# Mutational analysis of a nanobody against a heavy metal transporter

The target was a heavy metal transporter from Leptotrichiaceae, possibly a single domain of it.

Target sequence: MKKIVGIEGMSCSHCAKKVEDAFYELPETENVKVNLDDKNAEIEFSSDIDDKIISDLIKSAGYTVTCIKNA

Starting nanobody (VHH), numbered sequentially along the chain: EVQLVESGGGLVQTGGSLRLSCTASGSISSFLHMGWYRQVPGTQYELVAGIGRRGLLRYEDSVKGRFTISRDNAKNTLYLQMNSLKPEDTGMYYCAGLLRGERGKSWGQGTQVTVSS

No assay was performed, and all structures and effects on binding were predicted by a model.

## 1. Gly50→Met

Gly50, in CDR2 of the nanobody, only grazed target Pro27. Carrying Gly50→Met, the complex was predicted to be less stable than that of the starting nanobody, which remained the working design. The mutant could not be placed reliably on the target, possibly because there was no room for a long side chain.

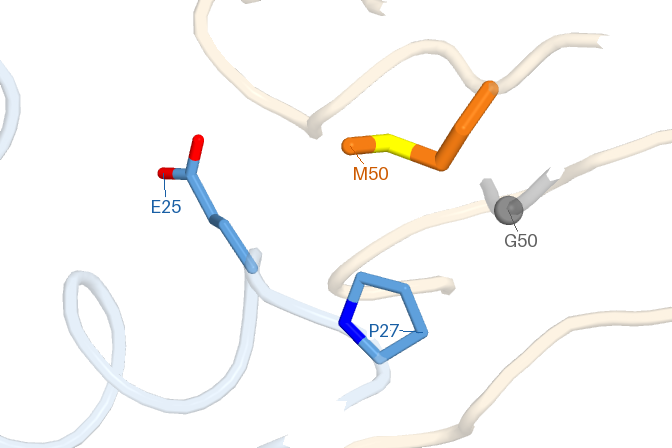
Gly50→Met, with the old residue in gray, the new side chain in orange and target Glu25 and Pro27 in blue. Each close-up shows one of several predicted models, with close polar atoms joined by dashes; the text counts only contacts that most of the models share.

## 2. Arg54→Leu

Arg54 in CDR2 lay against target Glu25 and hydrogen-bonded to it through the nanobody backbone. Taken on its own, Arg54→Leu was predicted to favor binding, and it entered the working design. Leu54 kept both interactions and also reached target Asp21, while the backbone of neighboring Gly55 gained a hydrogen bond to Glu25. Leucine may have helped the loop settle around this glutamate, with which the arginine had formed no salt bridge.

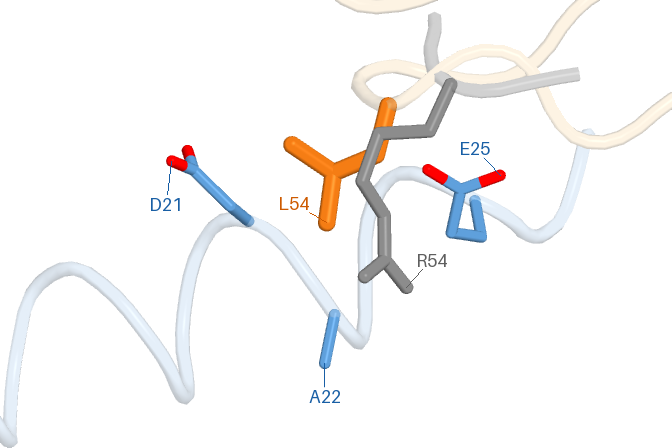
Arg54→Leu beside target Asp21, Ala22 and Glu25.

## 3. Leu54→Ile

Leu54 contacted target Asp21 and Glu25, with its backbone bonded to the latter. With Leu54→Ile, predicted binding fell sharply, and leucine was retained. Ile54 preserved the Glu25 interactions, but the Asp21 contact and the hydrogen bond from nanobody Gly55 disappeared. Isoleucine branches closer to the backbone than leucine, which probably suited the loop's shape poorly.

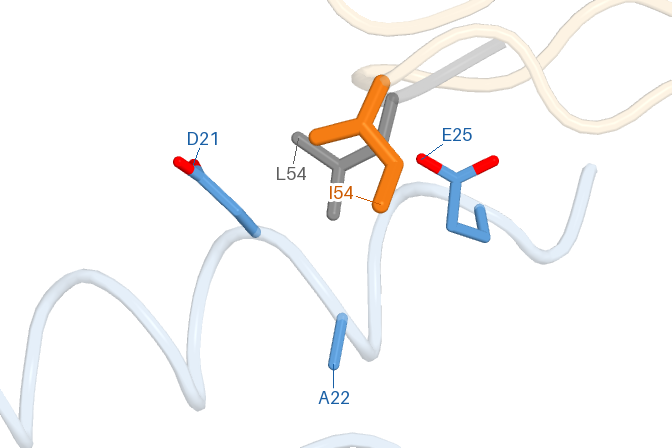
Leu54→Ile beside target Asp21, Ala22 and Glu25.

## 4. Leu98→Lys

Leu98 in CDR3 rested on target Tyr24 and Glu30. Carrying Leu98→Lys, the modelled complex appeared about as stable as that of the working design, and the mutation was not adopted. Lys98 still met Tyr24, and formed a salt bridge with Glu30 and a hydrogen bond to its backbone. Nanobody Arg100 and Arg103 gained salt bridges to target Asp21 and Glu44, respectively, but His33 in CDR1 lost contact with target Tyr24 and the Thr29 backbone. The gains and losses may have cancelled out.

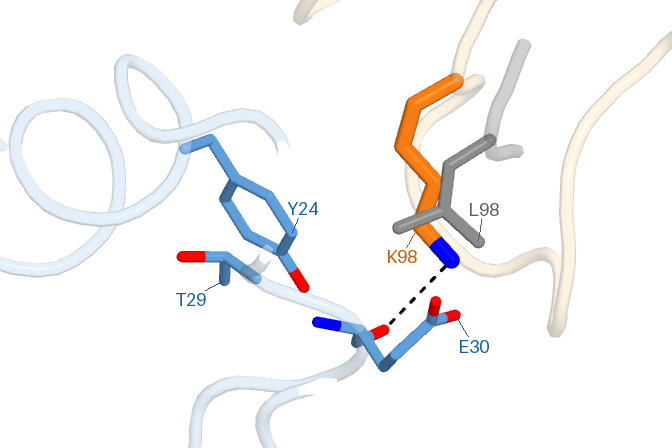
Leu98→Lys with target Tyr24, Thr29 and Glu30.

## 5. Leu98→Ile

This mutant replaced the same leucine, which lay against target Tyr24 and Glu30, with its isomer. By itself, Leu98→Ile was predicted to disfavor binding and was set aside. The nanobody shifted, leaving Ile98 against target Pro27 instead. Nanobody His33 traded target Tyr24 and Thr29 for Glu25, and framework Leu47 came away from Pro27. Side-chain shape therefore seemed to matter beyond hydrophobicity alone.

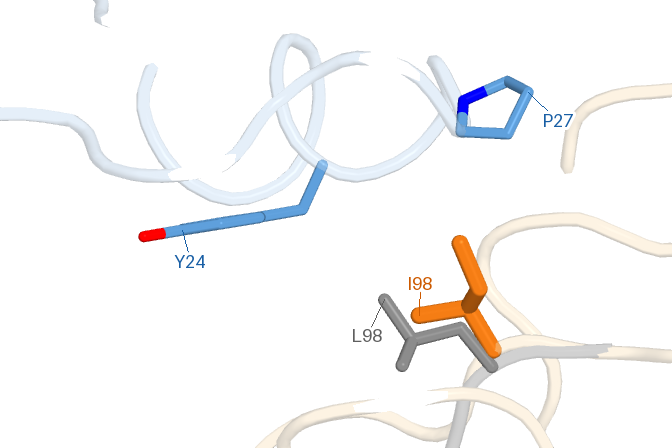
Leu98→Ile with target Tyr24 and Pro27, the earlier nanobody superimposed on the new pose.

## 6. Leu56→Ile

Leu56 in CDR2 packed against target Glu25 and offered it a backbone hydrogen bond. For Leu56→Ile, computed binding dropped steeply, so the working design was unchanged. Ile56 made the same interactions, and the contacts did not explain the loss. Branching next to the backbone may have strained the loop.

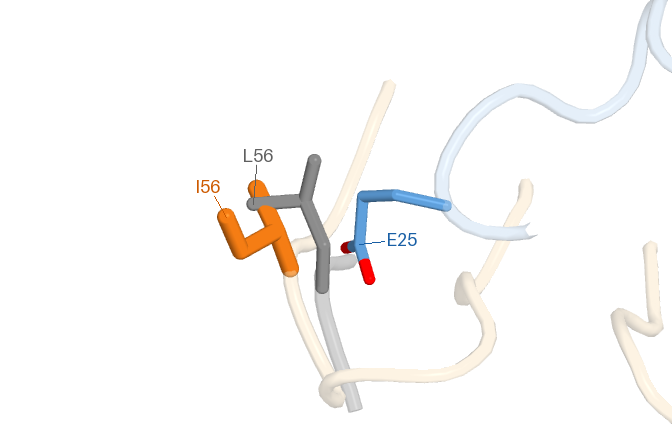
Leu56→Ile next to target Glu25.

## 7. Gly52→Val/Arg58→Pro/Leu98→Phe

In CDR2, Gly52 brushed target Tyr24 and Glu25, while Arg58 lay on target Pro27 and formed a salt bridge with Glu28. Leu98 in CDR3 contacted target Tyr24 and Glu30. Carrying all three mutations, the complex was predicted to be far less stable, and none was kept. No reliable binding mode emerged. Proline could not supply the salt bridge, and valine or phenylalanine might have crowded the interface, but their effects could not be separated.

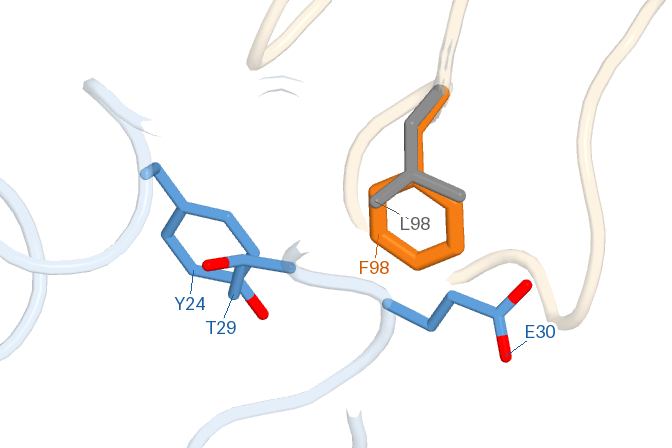
Leu98→Phe with target Tyr24, Thr29 and Glu30, the mutant superimposed on the earlier design's pose.

## 8. Leu98→Tyr

Here an aromatic residue replaced Leu98 at its contact with target Tyr24 and Glu30. Taken alone, Leu98→Tyr was predicted to disfavor binding strongly and was discarded. Tyr98 touched target Thr29 and Glu30 and hydrogen-bonded to the Thr29 backbone, but no longer met Tyr24. Nanobody His33 lost its Tyr24 and Thr29 contacts, while Arg100 and Arg103 gained salt bridges. Because those secondary changes also accompanied the neutral lysine mutation, the ring's bulk or the lost packing between position 98 and Tyr24 was the likelier cause.

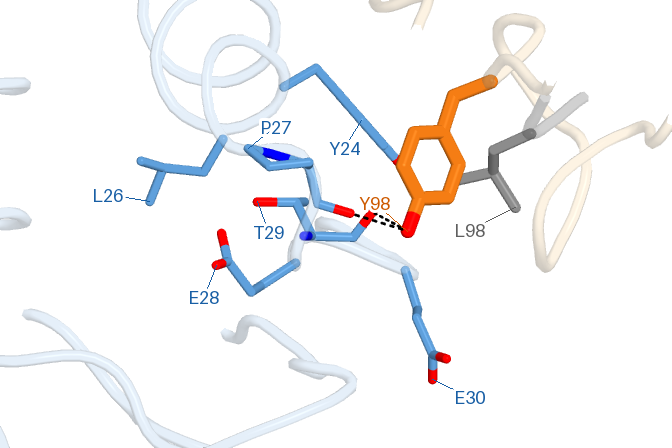
Leu98→Tyr with target Tyr24 and the segment from Leu26 to Glu30.

## 9. Arg100→Glu

Arg100 in CDR3 formed a salt bridge with target Glu20 but also sat near the positively charged target Lys17. With Arg100→Glu, predicted binding rose, and the mutant became the working design. Glu100 made no persistent target contact. Nanobody His33 exchanged its contact with target Tyr24 for packing against Leu26 and a hydrogen bond to that residue's backbone. Nanobody Arg103 paired with target Glu44, and Arg53 in CDR2 left target Lys17 and Asp21. Relief of repulsion near Lys17 plausibly contributed, together with these rearrangements.

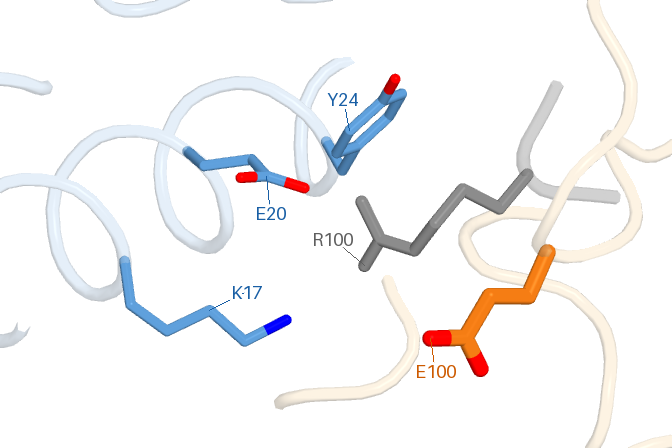
Arg100→Glu with target Lys17, Glu20 and Tyr24.

## 10. His33→Arg/Gly52→Asn/Leu56→Val

His33 in CDR1 hydrogen-bonded to the target backbone at Leu26 and Thr29 and rested against Leu26 and Pro27. In CDR2, Gly52 skimmed target Glu25, which Leu56 held through packing and a backbone hydrogen bond. Carrying these mutations, the modelled complex appeared much less stable, and the working design stood. The mutant had no dependable placement on the target. Disruption of the histidine's hydrogen bonds or of the CDR2 loop was plausible, although no single mutation could be blamed.

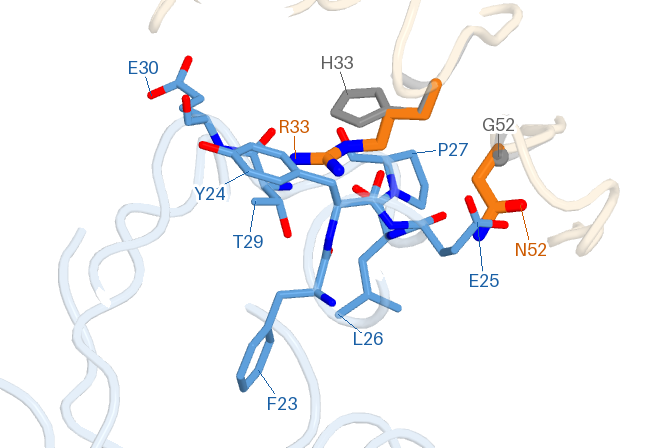
His33→Arg/Gly52→Asn with target residues including Glu25, Leu26, Pro27 and Thr29, the mutant overlaid on the earlier design's pose.

## 11. Arg53→Glu

Arg53 in CDR2 engaged target Glu25 through a hydrogen bond from the nanobody backbone. On its own, Arg53→Glu was predicted to weaken binding greatly and was not retained. Glu53 kept that bond, so no lost contact accounted for the result. A likely explanation was repulsion between the new carboxylate and the acidic target surface around Asp21 and Glu25.

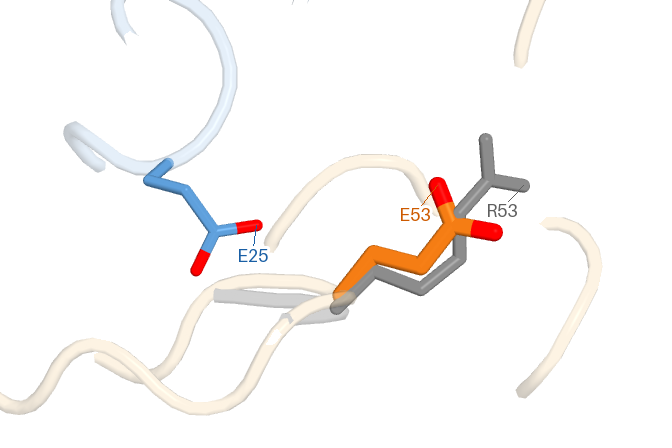
Arg53→Glu next to target Glu25.

## 12. Leu32→Met/Arg53→Tyr/Glu102→Asp

Leu32 in CDR1 leaned on target Tyr24, the backbone of Arg53 in CDR2 bonded to target Glu25, and Glu102 in CDR3 lightly touched target Glu30. For this combination, computed binding went down sharply, and the mutations were dropped. Met32 and Asp102 kept their predecessors' contacts. Tyr53 packed against target Asp21 and Tyr24, and its backbone bonded to that of Tyr24 instead of to Glu25. Nanobody His33 also gained contact with Tyr24. A looser hold on Glu25 may have outweighed the added packing, but none of the mutations was tested alone.

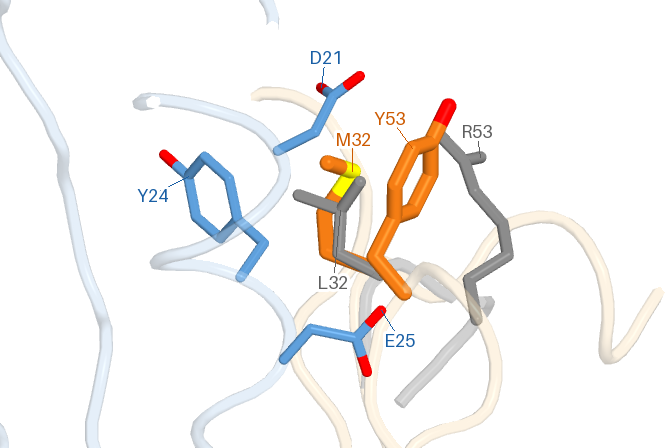
Leu32→Met/Arg53→Tyr with target Asp21, Tyr24 and Glu25.

## 13. Leu32→His/Gly104→His/Lys105→Arg

Leu32 contacted target Tyr24. In CDR3, Gly104 had no lasting target contact, whereas Lys105 hydrogen-bonded to target Ser46 and the Pro27 backbone. Carrying the three mutations, the complex was predicted to be more stable, and all entered the working design. His32 stayed against Tyr24, His104 made no stable contact, and Arg105 only grazed Ser46, without the lysine's hydrogen bonds. A favorable pairing of the histidine and tyrosine rings was possible, although this mutant alone could not assign the credit.

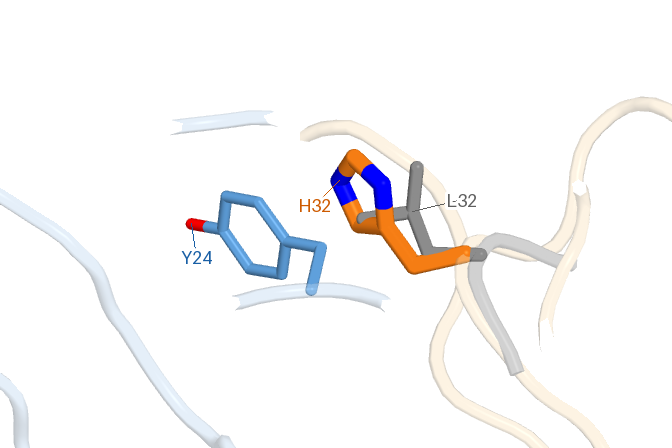
Leu32→His beside target Tyr24.

## 14. His32→Lys

His32 in CDR1 now lay against target Tyr24. Taken on its own, His32→Lys was predicted to be strongly unfavorable for binding, and histidine was kept. Lys32 still touched Tyr24, so the contacts gave no clear reason. A flexible, charged chain may have fitted the tyrosine less well than a compact ring.

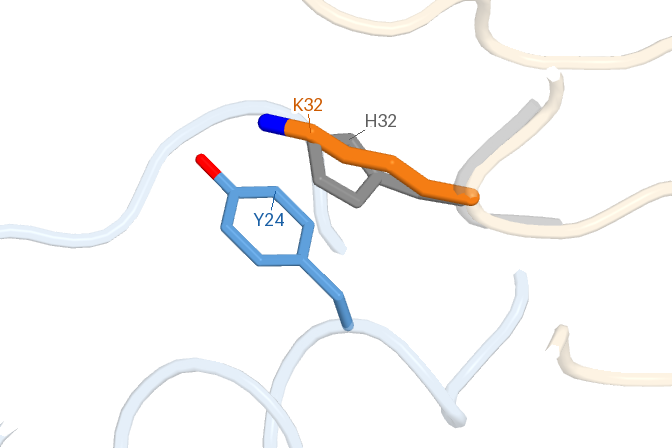
His32→Lys beside target Tyr24.

## 15. His32→Leu

This mutation returned His32, the partner of target Tyr24, to the original leucine while leaving nanobody His104 and Arg105 in place. With His32→Leu, predicted binding fell steeply, and the reversion was rejected. Leu32 still met Tyr24, but nanobody His33 gave up its hydrogen bonds to the target backbone at Leu26 and Thr29, bonding at Tyr24 and touching Glu25 instead. In CDR2, Gly55 lost its bond to Glu25, and Leu56 gained contact with target Leu26. Histidine thus mattered in this background, perhaps by keeping the neighboring hydrogen bonds aligned.

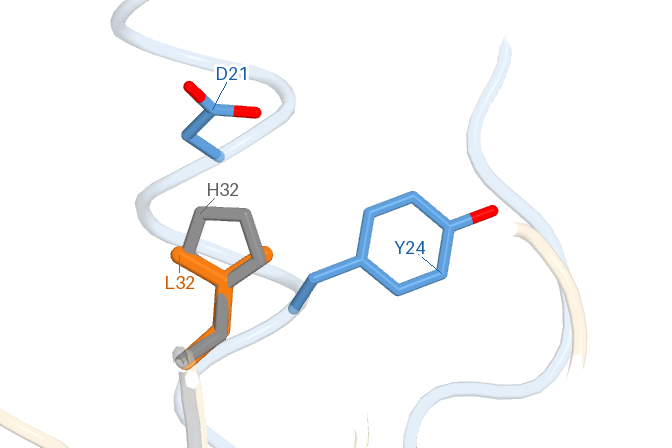
His32→Leu with target Asp21 and Tyr24, the earlier nanobody superimposed on the new pose.

## 16. Gly52→His/Leu98→Asn/Glu102→Lys

Nanobody Gly52 and Glu102 made glancing contact with target Glu25 and Glu30, respectively, and Leu98 in CDR3 rested on target Tyr24 and Glu30. Carrying these mutations, the complex was predicted to be far less stable than that of the working design, which was retained. No trustworthy arrangement of the complex was found. Crowding at position 52, lost packing at 98 or charge reversal at 102 could each have contributed.

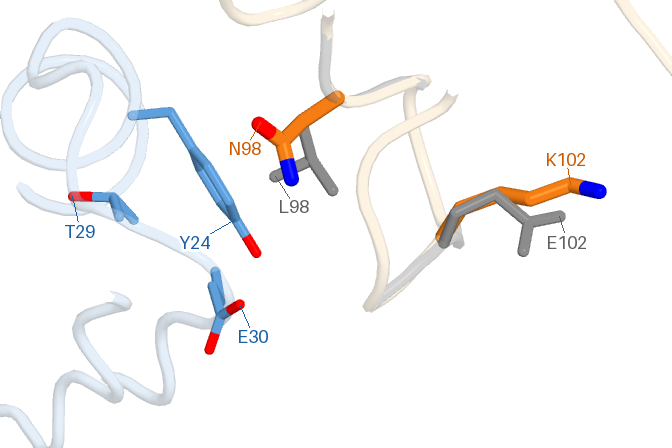
Leu98→Asn/Glu102→Lys with target Tyr24, Thr29 and Glu30, the mutant overlaid on the earlier design's pose.

## Final design and target preferences

The best design was mutant 13, which carried Leu32→His/Arg54→Leu/Arg100→Glu/Gly104→His/Lys105→Arg. It was predicted to bind far better than the starting nanobody, and its interface was modelled with confidence.

Final sequence: EVQLVESGGGLVQTGGSLRLSCTASGSISSFHHMGWYRQVPGTQYELVAGIGRLGLLRYEDSVKGRFTISRDNAKNTLYLQMNSLKPEDTGMYYCAGLLEGERHRSWGQGTQVTVSS

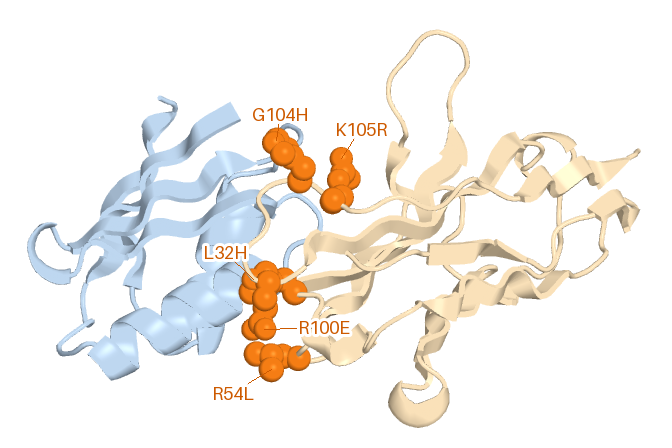
The final complex, with the target in pale blue, the nanobody in pale orange and side chains that differ from the start as orange spheres.

The predictions favored a binder that surrounded target Glu25 with backbone hydrogen bonds from CDR2 residues 53 to 56. Leucine was strongly preferred to isoleucine at positions 54 and 56, as was arginine to glutamate at 53. Glycine was the safest choice at 50 and 52, although 52 was changed only in combinations.

In CDR1, the favored arrangement placed His32 against target Tyr24 and bonded His33 to the target backbone at Leu26 and Thr29. Position 98 suited leucine or lysine, both of which reached Tyr24 and Glu30, whereas isoleucine and tyrosine fared worse. Around this core, nanobody Leu47 and Arg58 covered target Pro27, and Arg58 and Arg103 formed salt bridges with target Glu28 and Glu44, respectively.

Although the site was largely acidic, glutamate was preferred to arginine at position 100, where the arginine had approached target Lys17. Overall, the predictions argued against nearby like charges, β-branched replacements for the interface leucines, and added bulk at the interface glycines.